Mutational analysis of a minibinder against a VanZ-like protein

The target is a VanZ-like domain-containing protein from Actinomycetota.

Target sequence: MSDTVWINQRQPQTLYISQFLLYFSAVISIFDQPPTGVFSNFVIRNGLLILIVFGSAGGAFGIANNKRLGYILGIVAAIAPFAIRFELARQIDIGFAIEWNIIGGMFDVALIAALVHPMSRNYQKIWFR

Starting minibinder sequence: SKIEEEIENLEQIYDSLTEKMDRLLDEAEKQGIPHDEFMQYLAKLLKKLKKKVKKKIKEKKKELKKEKSQ

Predicted structure:
């Protein structure tokens, strides 16, 4: 009953993929951090980084254990990288924000798409607590 | 000033791109593939991005000169 898992393969494919992408995002964000010049406010910059790293991992863990708070946290953490791209576009231009990390951006879009997919939304409405 | 802070932020982004390029070239040398087509593409992309940031820094420095001469 109270068995805790890191990965839940019994969920719809879109939630299973979301778990993987969220853990992947957490690991990558530890090693590939935005430059300090993107957000000069120390509190905002470090808060965003903590949100992405621990929010992604916590979100994935919560999703794997059918926790609605984990699903919400996962969505919030999945949106956060776009704030970095928005700031880059503001300081330099939109092309720079896209080209800075194209591969990462593709994963960020895929994660959002998987989390908000009807299969994910419907399953979490019924089964998540 | 605010313009001076913006220039400092852009210079930090420029330095980050320089560091990323240095790591790319160092990793290519360790693997013995310094002229790989993919590595050349990444180096070219990083140079393009650095040029964009440098251009923006020059624009902001010109703006700062205007502010100080008023």
């Amino acid at each position: 009953m109270s068995d805790t898992v890191w990965i839940n393969q019994r969920q719809p494919q879109t939630l299973y993929i979301s778990q993987f992408l969220l853990y992947f995002s957490a690991v990558i964000s530890i090693f590939d951090q935005p430059p300090t010049g993107v957000f000069s406010n120390f509190v905002i910059r470090n808060g965003l980084l903590i949100l992405i790293v621990f929010g992604s991992a916590g979100g994935a863990f919560g999703i794997a254990n059918n926790k609605r708070l984990g699903y919400i946290l996962g969505i919030v953490a999945a949106i956060a990288p776009f704030a970095i791209r928005f700031e880059l576009a503001r300081q330099i231009d939109i092309g720079f924000a896209i080209e800075w990390n194209i591969i990462g951006g593709m994963f960020d879009v895929a994660l959002i798409a998987a989390l908000v997919h009807p299969m994910s939304r419907n399953y979490q409405k019924i089964w998540f607590r | 000033s605010k313009i001076e802070e913006e220039i400092e932020n852009l210079e930090q982004i420029y330095d980050s791109l320089t560091e990323k390029m240095d790591r790319l070239l160092d990793e290519a040398e360790k693997q013995g593939i310094p002229h790989d087509e993919f590595m050349q593409y990444l180096a070219k992309l990083l140079k393009k991005l650095k040029k964009k940031v440098k251009k923006k820094i020059k624009e902001k420095k010109k703006e700062l000169k205007k502010e100080k001469s008023q």

All structures and binding effects described here are computational predictions, not laboratory measurements.

The first variant changes binder lysine 48 to glutamine and lysine 52 to tyrosine. Predicted affinity is much lower. The lysines form salt bridges with target Glu99 and Asp93, respectively, which neutral replacements cannot reproduce. The variant has no reliable placement on the target, so this explanation is an inference.

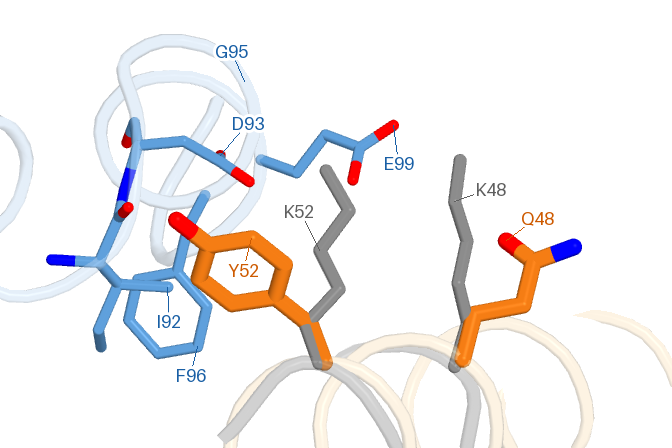
Lysine 48 to glutamine and lysine 52 to tyrosine, overlaid on the earlier pose, with old side chains gray, new ones orange, and target residues including Asp93 and Glu99 blue. The close-ups each come from a single predicted structure, whose polar contacts are dashed; the description keeps to bonds found in a majority of the models.

With serine 16 to aspartate and lysine 52 to asparagine, the modelled interaction gets far weaker. Binder Ser16 originally rests against target Pro35. The new arrangement is uncertain, but removing the bridge to target Asp93 while adding negative charge probably suits this acidic site poorly.

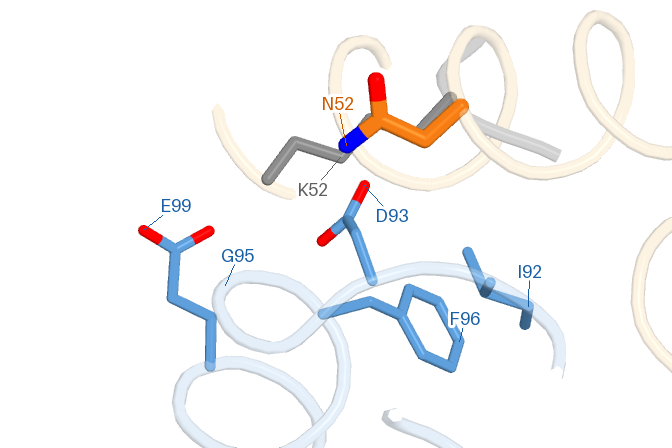
Lysine 52 to asparagine, with target Asp93, Phe96 and Glu99.

Mutating lysine 48 and leucine 49 both to isoleucine is expected to reduce affinity sharply. Binder Leu49 lies against target Phe96 and Glu99 in the starting design, whereas the variant cannot be confidently positioned. Isoleucine cannot replace the salt bridge at 48, and its branching near the backbone may fit poorly at 49.

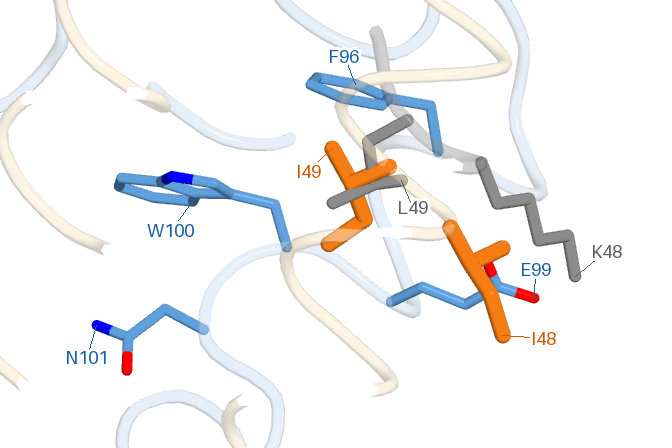
Lysine 48 and leucine 49 to isoleucine, with target Phe96, Glu99 and Trp100.

A variant with asparagine 9 to leucine and glutamine 12 to histidine is predicted to bind worse. Binder Asn9 touches target Gly37, while Gln12 hydrogen-bonds to target Thr36 and the Gly37 backbone. Histidine may not reproduce those bonds, although no dependable complex is available to check.

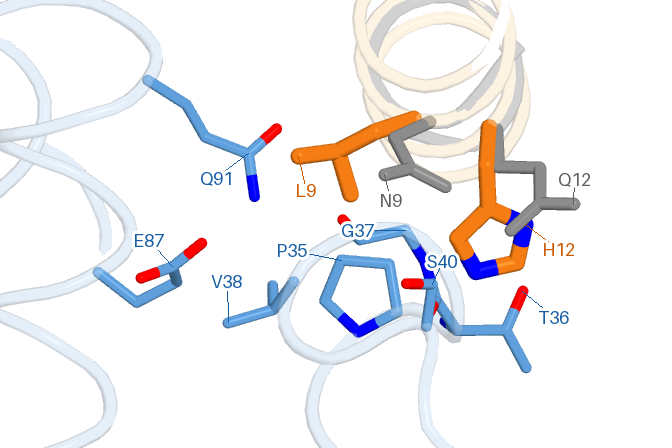
Asparagine 9 to leucine and glutamine 12 to histidine, overlaid on the earlier pose beside target Thr36 and Gly37.

Combining leucine 10 to alanine, leucine 17 to isoleucine and valine 53 to alanine greatly lowers predicted affinity. The original side chains cover hydrophobic target residues: binder Leu10 meets Ile92, Leu17 meets Phe96 and Trp100, and Val53 meets Phe96. Shrinking or reshaping them likely loosens this packing, though the resulting pose is unresolved.

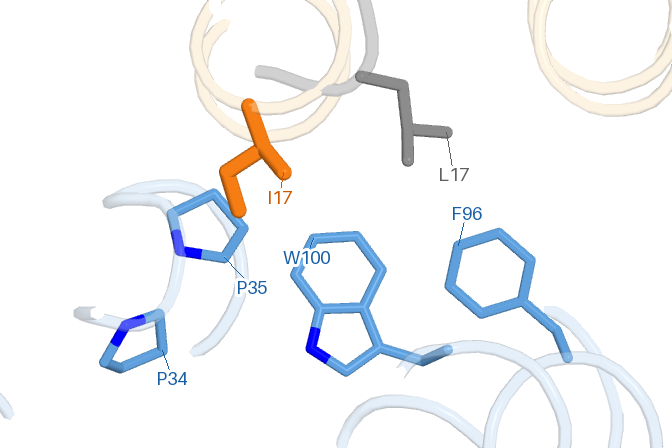
Leucine 17 to isoleucine, overlaid on the earlier pose beside target Phe96 and Trp100.

With leucine 42 to glutamine and lysine 65 to alanine, the modelled interaction gets much stronger. Neither original residue contacts the target consistently, nor does Ala65. Binder Gln42 grazes target Ile103 and binder Phe38 now packs against it, while Leu17 loses target Trp100. The gain may reflect a shift in how the binder sits, but neither mutation can be credited alone. Both are carried forward.

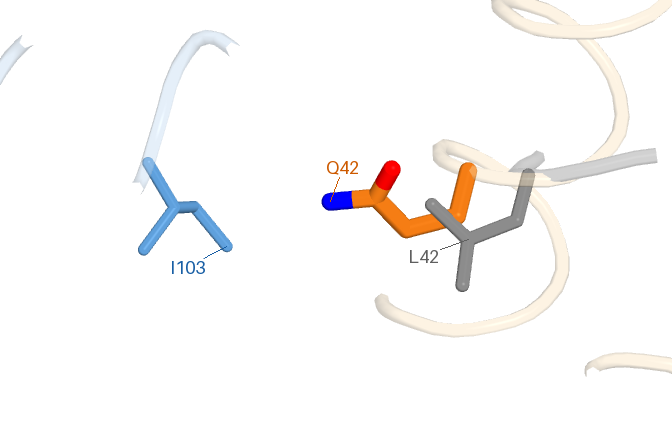
Leucine 42 to glutamine, with target Ile103.

Next come asparagine 9 to threonine, isoleucine 13 to valine and lysine 52 to phenylalanine. Predicted affinity is far lower than for the best design so far. There, binder Ile13 nestles against target Pro35, Gly37, Val38 and Ile92, and Lys52 engages target Asp93 and Phe96. No trustworthy pose emerges, but valine may underfill the space, and phenylalanine cannot form a salt bridge.

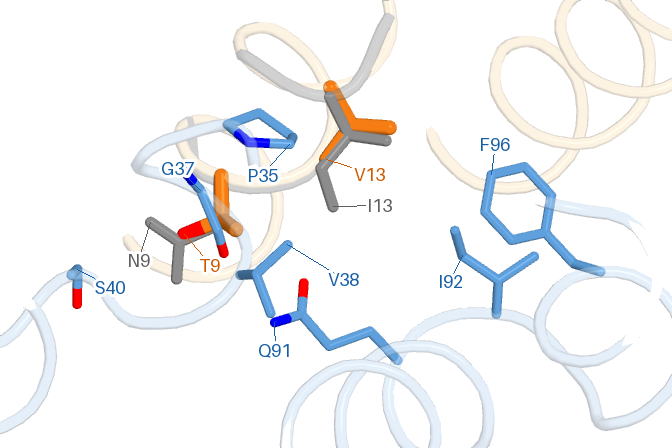
Isoleucine 13 to valine and asparagine 9 to threonine, overlaid on the earlier pose beside target Pro35, Gly37 and Val38.

The combination of glutamine 12 to methionine, leucine 45 to methionine and leucine 49 to asparagine is predicted to bind much worse. Both leucines originally touch target Glu99. The new geometry is unclear, but Met12 lacks the amide suited to bonding with target Thr36 and Gly37, and polar Asn49 is probably a poor partner for target Phe96.

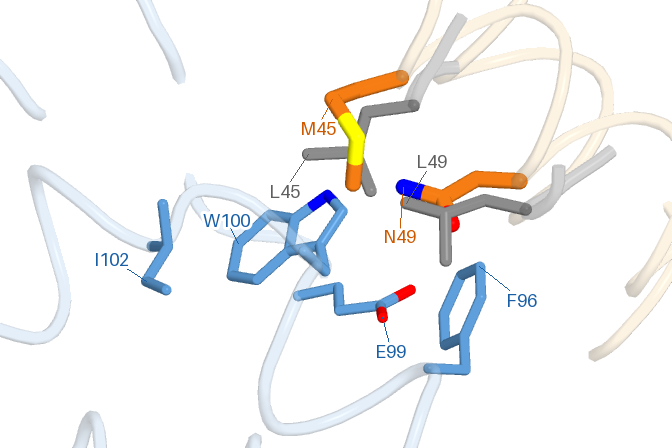
Leucine 45 to methionine and leucine 49 to asparagine, with target Phe96 and Glu99.

Changing isoleucine 3 to threonine and lysine 66 to alanine leaves predicted affinity essentially unchanged. This is consistent with neither position making a persistent target contact before or after mutation. The variant is not retained.

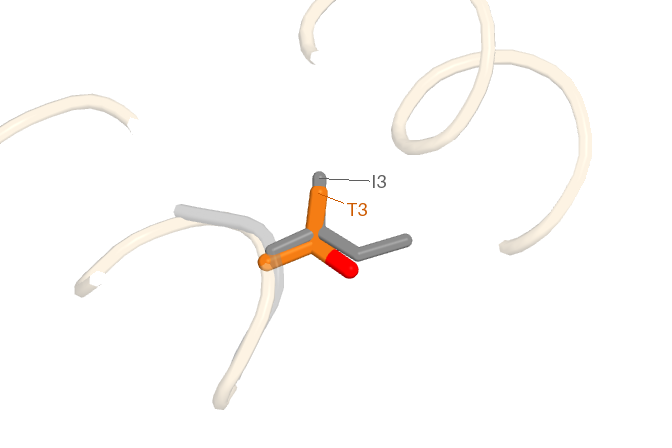
Isoleucine 3 to threonine, with no target residue near enough to draw.

Together, glutamate 8 to alanine, methionine 21 to leucine and lysine 66 to alanine are expected to enhance affinity. None of these positions steadily touches the target in either design. Elsewhere, binder Gln12 gains packing with target Pro35 and a hydrogen bond to the Thr36 backbone, while Leu49 reaches target Trp100. The benefit thus appears indirect, perhaps arising through the binder's own helix packing. All three mutations are kept.

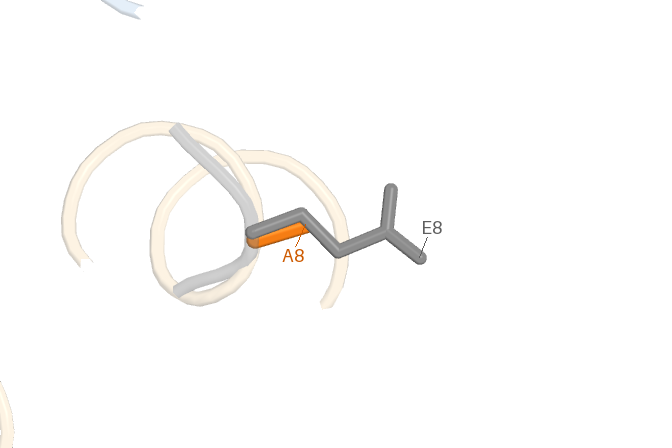
Glutamate 8 to alanine, with no target residue near enough to draw.

Introducing lysine 48 to glutamine, leucine 49 to isoleucine and valine 53 to glycine makes the modelled interaction far weaker than in the best design so far. The binder finds no convincing orientation. Plausible causes are the lost bridge to target Glu99, poorer packing around target Phe96, and glycine's tendency to destabilize helices.

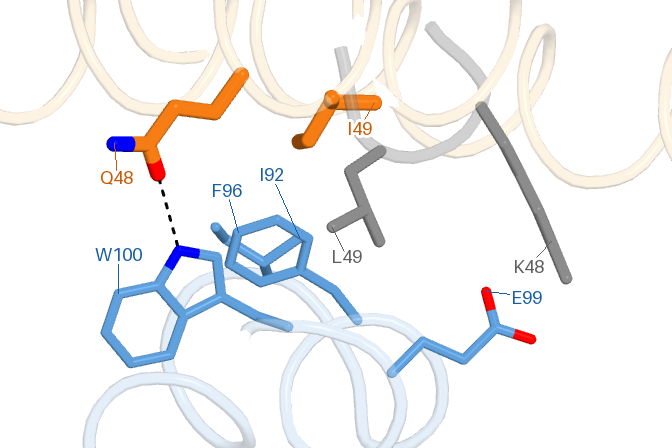
Lysine 48 to glutamine and leucine 49 to isoleucine, with target Phe96, Glu99 and Trp100.

For leucine 45 to asparagine with leucine 49 to valine, predicted affinity is much lower. Between them, the leucines cover target Phe96, Glu99 and Trp100. A polar residue and a shorter one would offer less nonpolar surface, although their contacts cannot be reliably assigned.

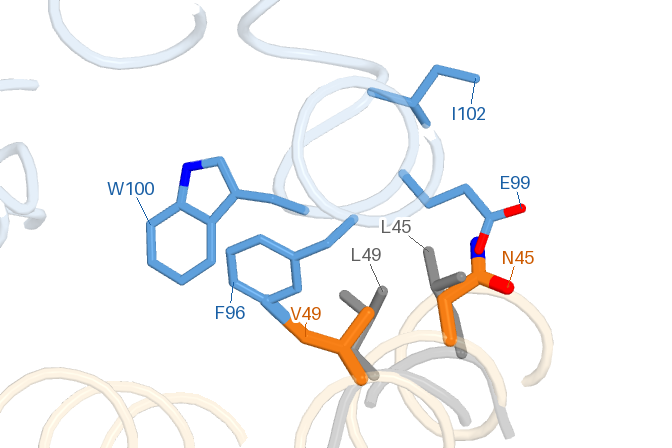
Leucine 45 to asparagine and leucine 49 to valine, with target Phe96, Glu99 and Trp100.

A variant carrying leucine 17 to phenylalanine and lysine 52 to glutamate is predicted to bind far worse. Binder Phe17 keeps target Phe96 and adds Trp100. Binder Glu52 still touches Phe96, but loses the bridge to target Asp93 and places negative charge near target Glu99. Binder Glu5 and Asn9 gain hydrogen bonds to target Ser40, while Asn9 and Gln12 lose some contacts along target Pro35 to Gly37. The charge reversal and loosened loop probably outweigh the added contacts.

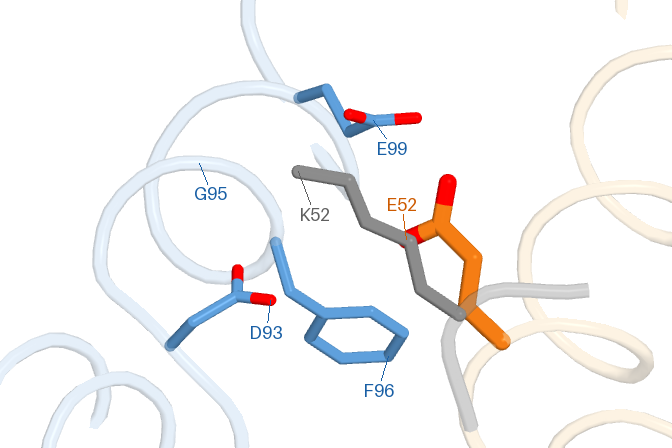
Lysine 52 to glutamate, with target Asp93, Phe96 and Glu99.

Mutating asparagine 9 to glutamate, isoleucine 13 to serine and lysine 52 to leucine is expected to reduce affinity greatly. The complex is too uncertain to interpret directly. Serine likely gives up packing against target Pro35, Gly37 and Val38, and leucine has no charge to offer target Asp93.

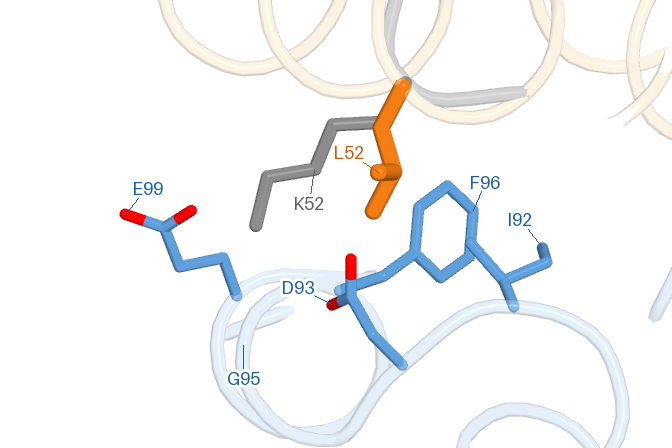
Lysine 52 to leucine, overlaid on the earlier pose beside target Asp93 and Phe96.

With methionine 39 to valine and tyrosine 41 to tryptophan, predicted affinity is higher. Binder Tyr41 only brushes target Ile102, whereas Trp41 packs against it; position 39 makes no stable target contact in either form. The larger indole ring is the likelier contributor, although it is not tested alone. Both mutations join the best design so far.

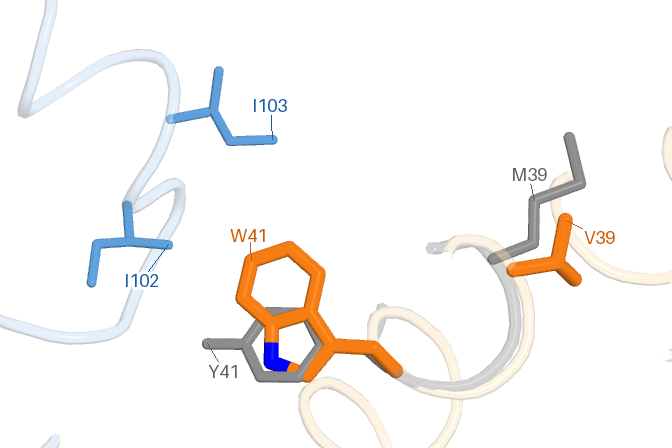
Methionine 39 to valine and tyrosine 41 to tryptophan, with target Ile102 and Ile103.

On changing glutamine 12 to asparagine and serine 16 to glutamine, the modelled interaction gets much weaker. Binder Asn12 keeps none of glutamine's steady contacts with target Pro35, Thr36 and Gly37, suggesting that the shorter amide cannot reach. Where Ser16 sat against target Pro35, Gln16 only skims target Gln33, Pro35 and Trp100. Binder Ile13 trades target Pro35 and Gly37 for Phe96 and Trp100, and binder Leu49 loses Trp100, consistent with the binder slipping away from the loop.

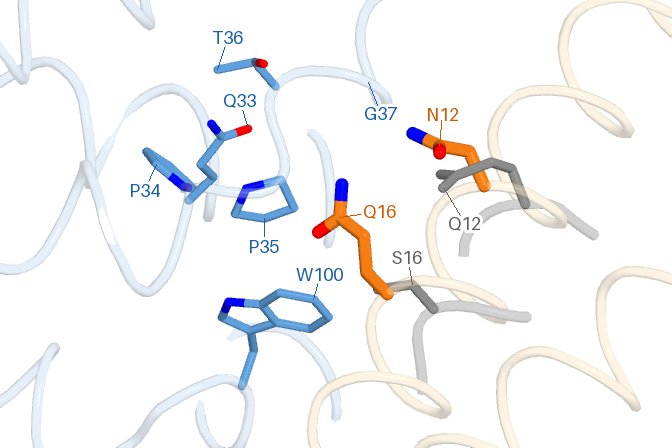
Glutamine 12 to asparagine and serine 16 to glutamine, with target Gln33, Pro35, Thr36 and Gly37.

The overall best design carries Ala8, Leu21, Val39, Trp41, Gln42, Ala65 and Ala66, and is predicted to bind far better than the starting design.

Final sequence: SKIEEEIANLEQIYDSLTEKLDRLLDEAEKQGIPHDEFVQWQAKLLKKLKKKVKKKIKEKKKELAAEKSQ

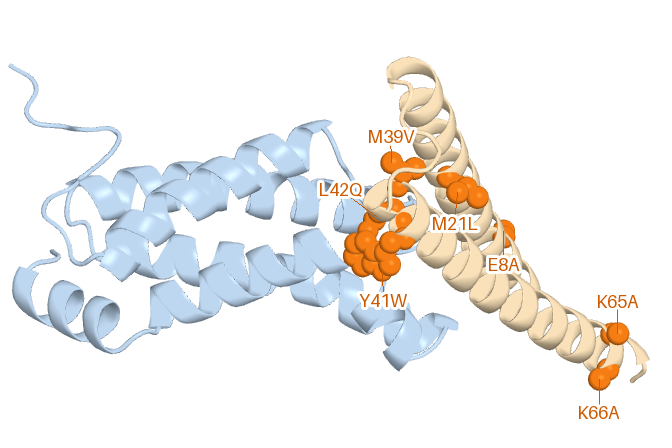
The final complex, with the target pale blue, the binder pale orange and side chains that differ from the start as orange spheres.

The predictions favor a binder that grips the target's Pro35 to Val38 loop, covers its hydrophobic helical surface and complements its acidic residues. At the loop, they favor a long, hydrogen-bonding Gln12 and a bulky aliphatic Ile13, flanked by compact Asn9 and Ser16. Aliphatic Leu17, Leu49 and Val53 surround target Phe96, with Leu10 against target Ile92 and Leu45 against target Glu99. Aromatic Phe38 and Trp41 extend the interface to target Ile103 and Ile102. Positively charged Lys20, Lys48 and Lys52 pair with target Asp32, Glu99 and Asp93, respectively.

The predictions disfavor removing the positive charge at binder positions 48 and 52, replacing Gln12 or Leu49, and shrinking Ile13 or Val53, although every variant combines mutations and individual effects remain inferred. They favor preserving this core and varying positions at or beyond its edge, where all the gains in predicted affinity arise.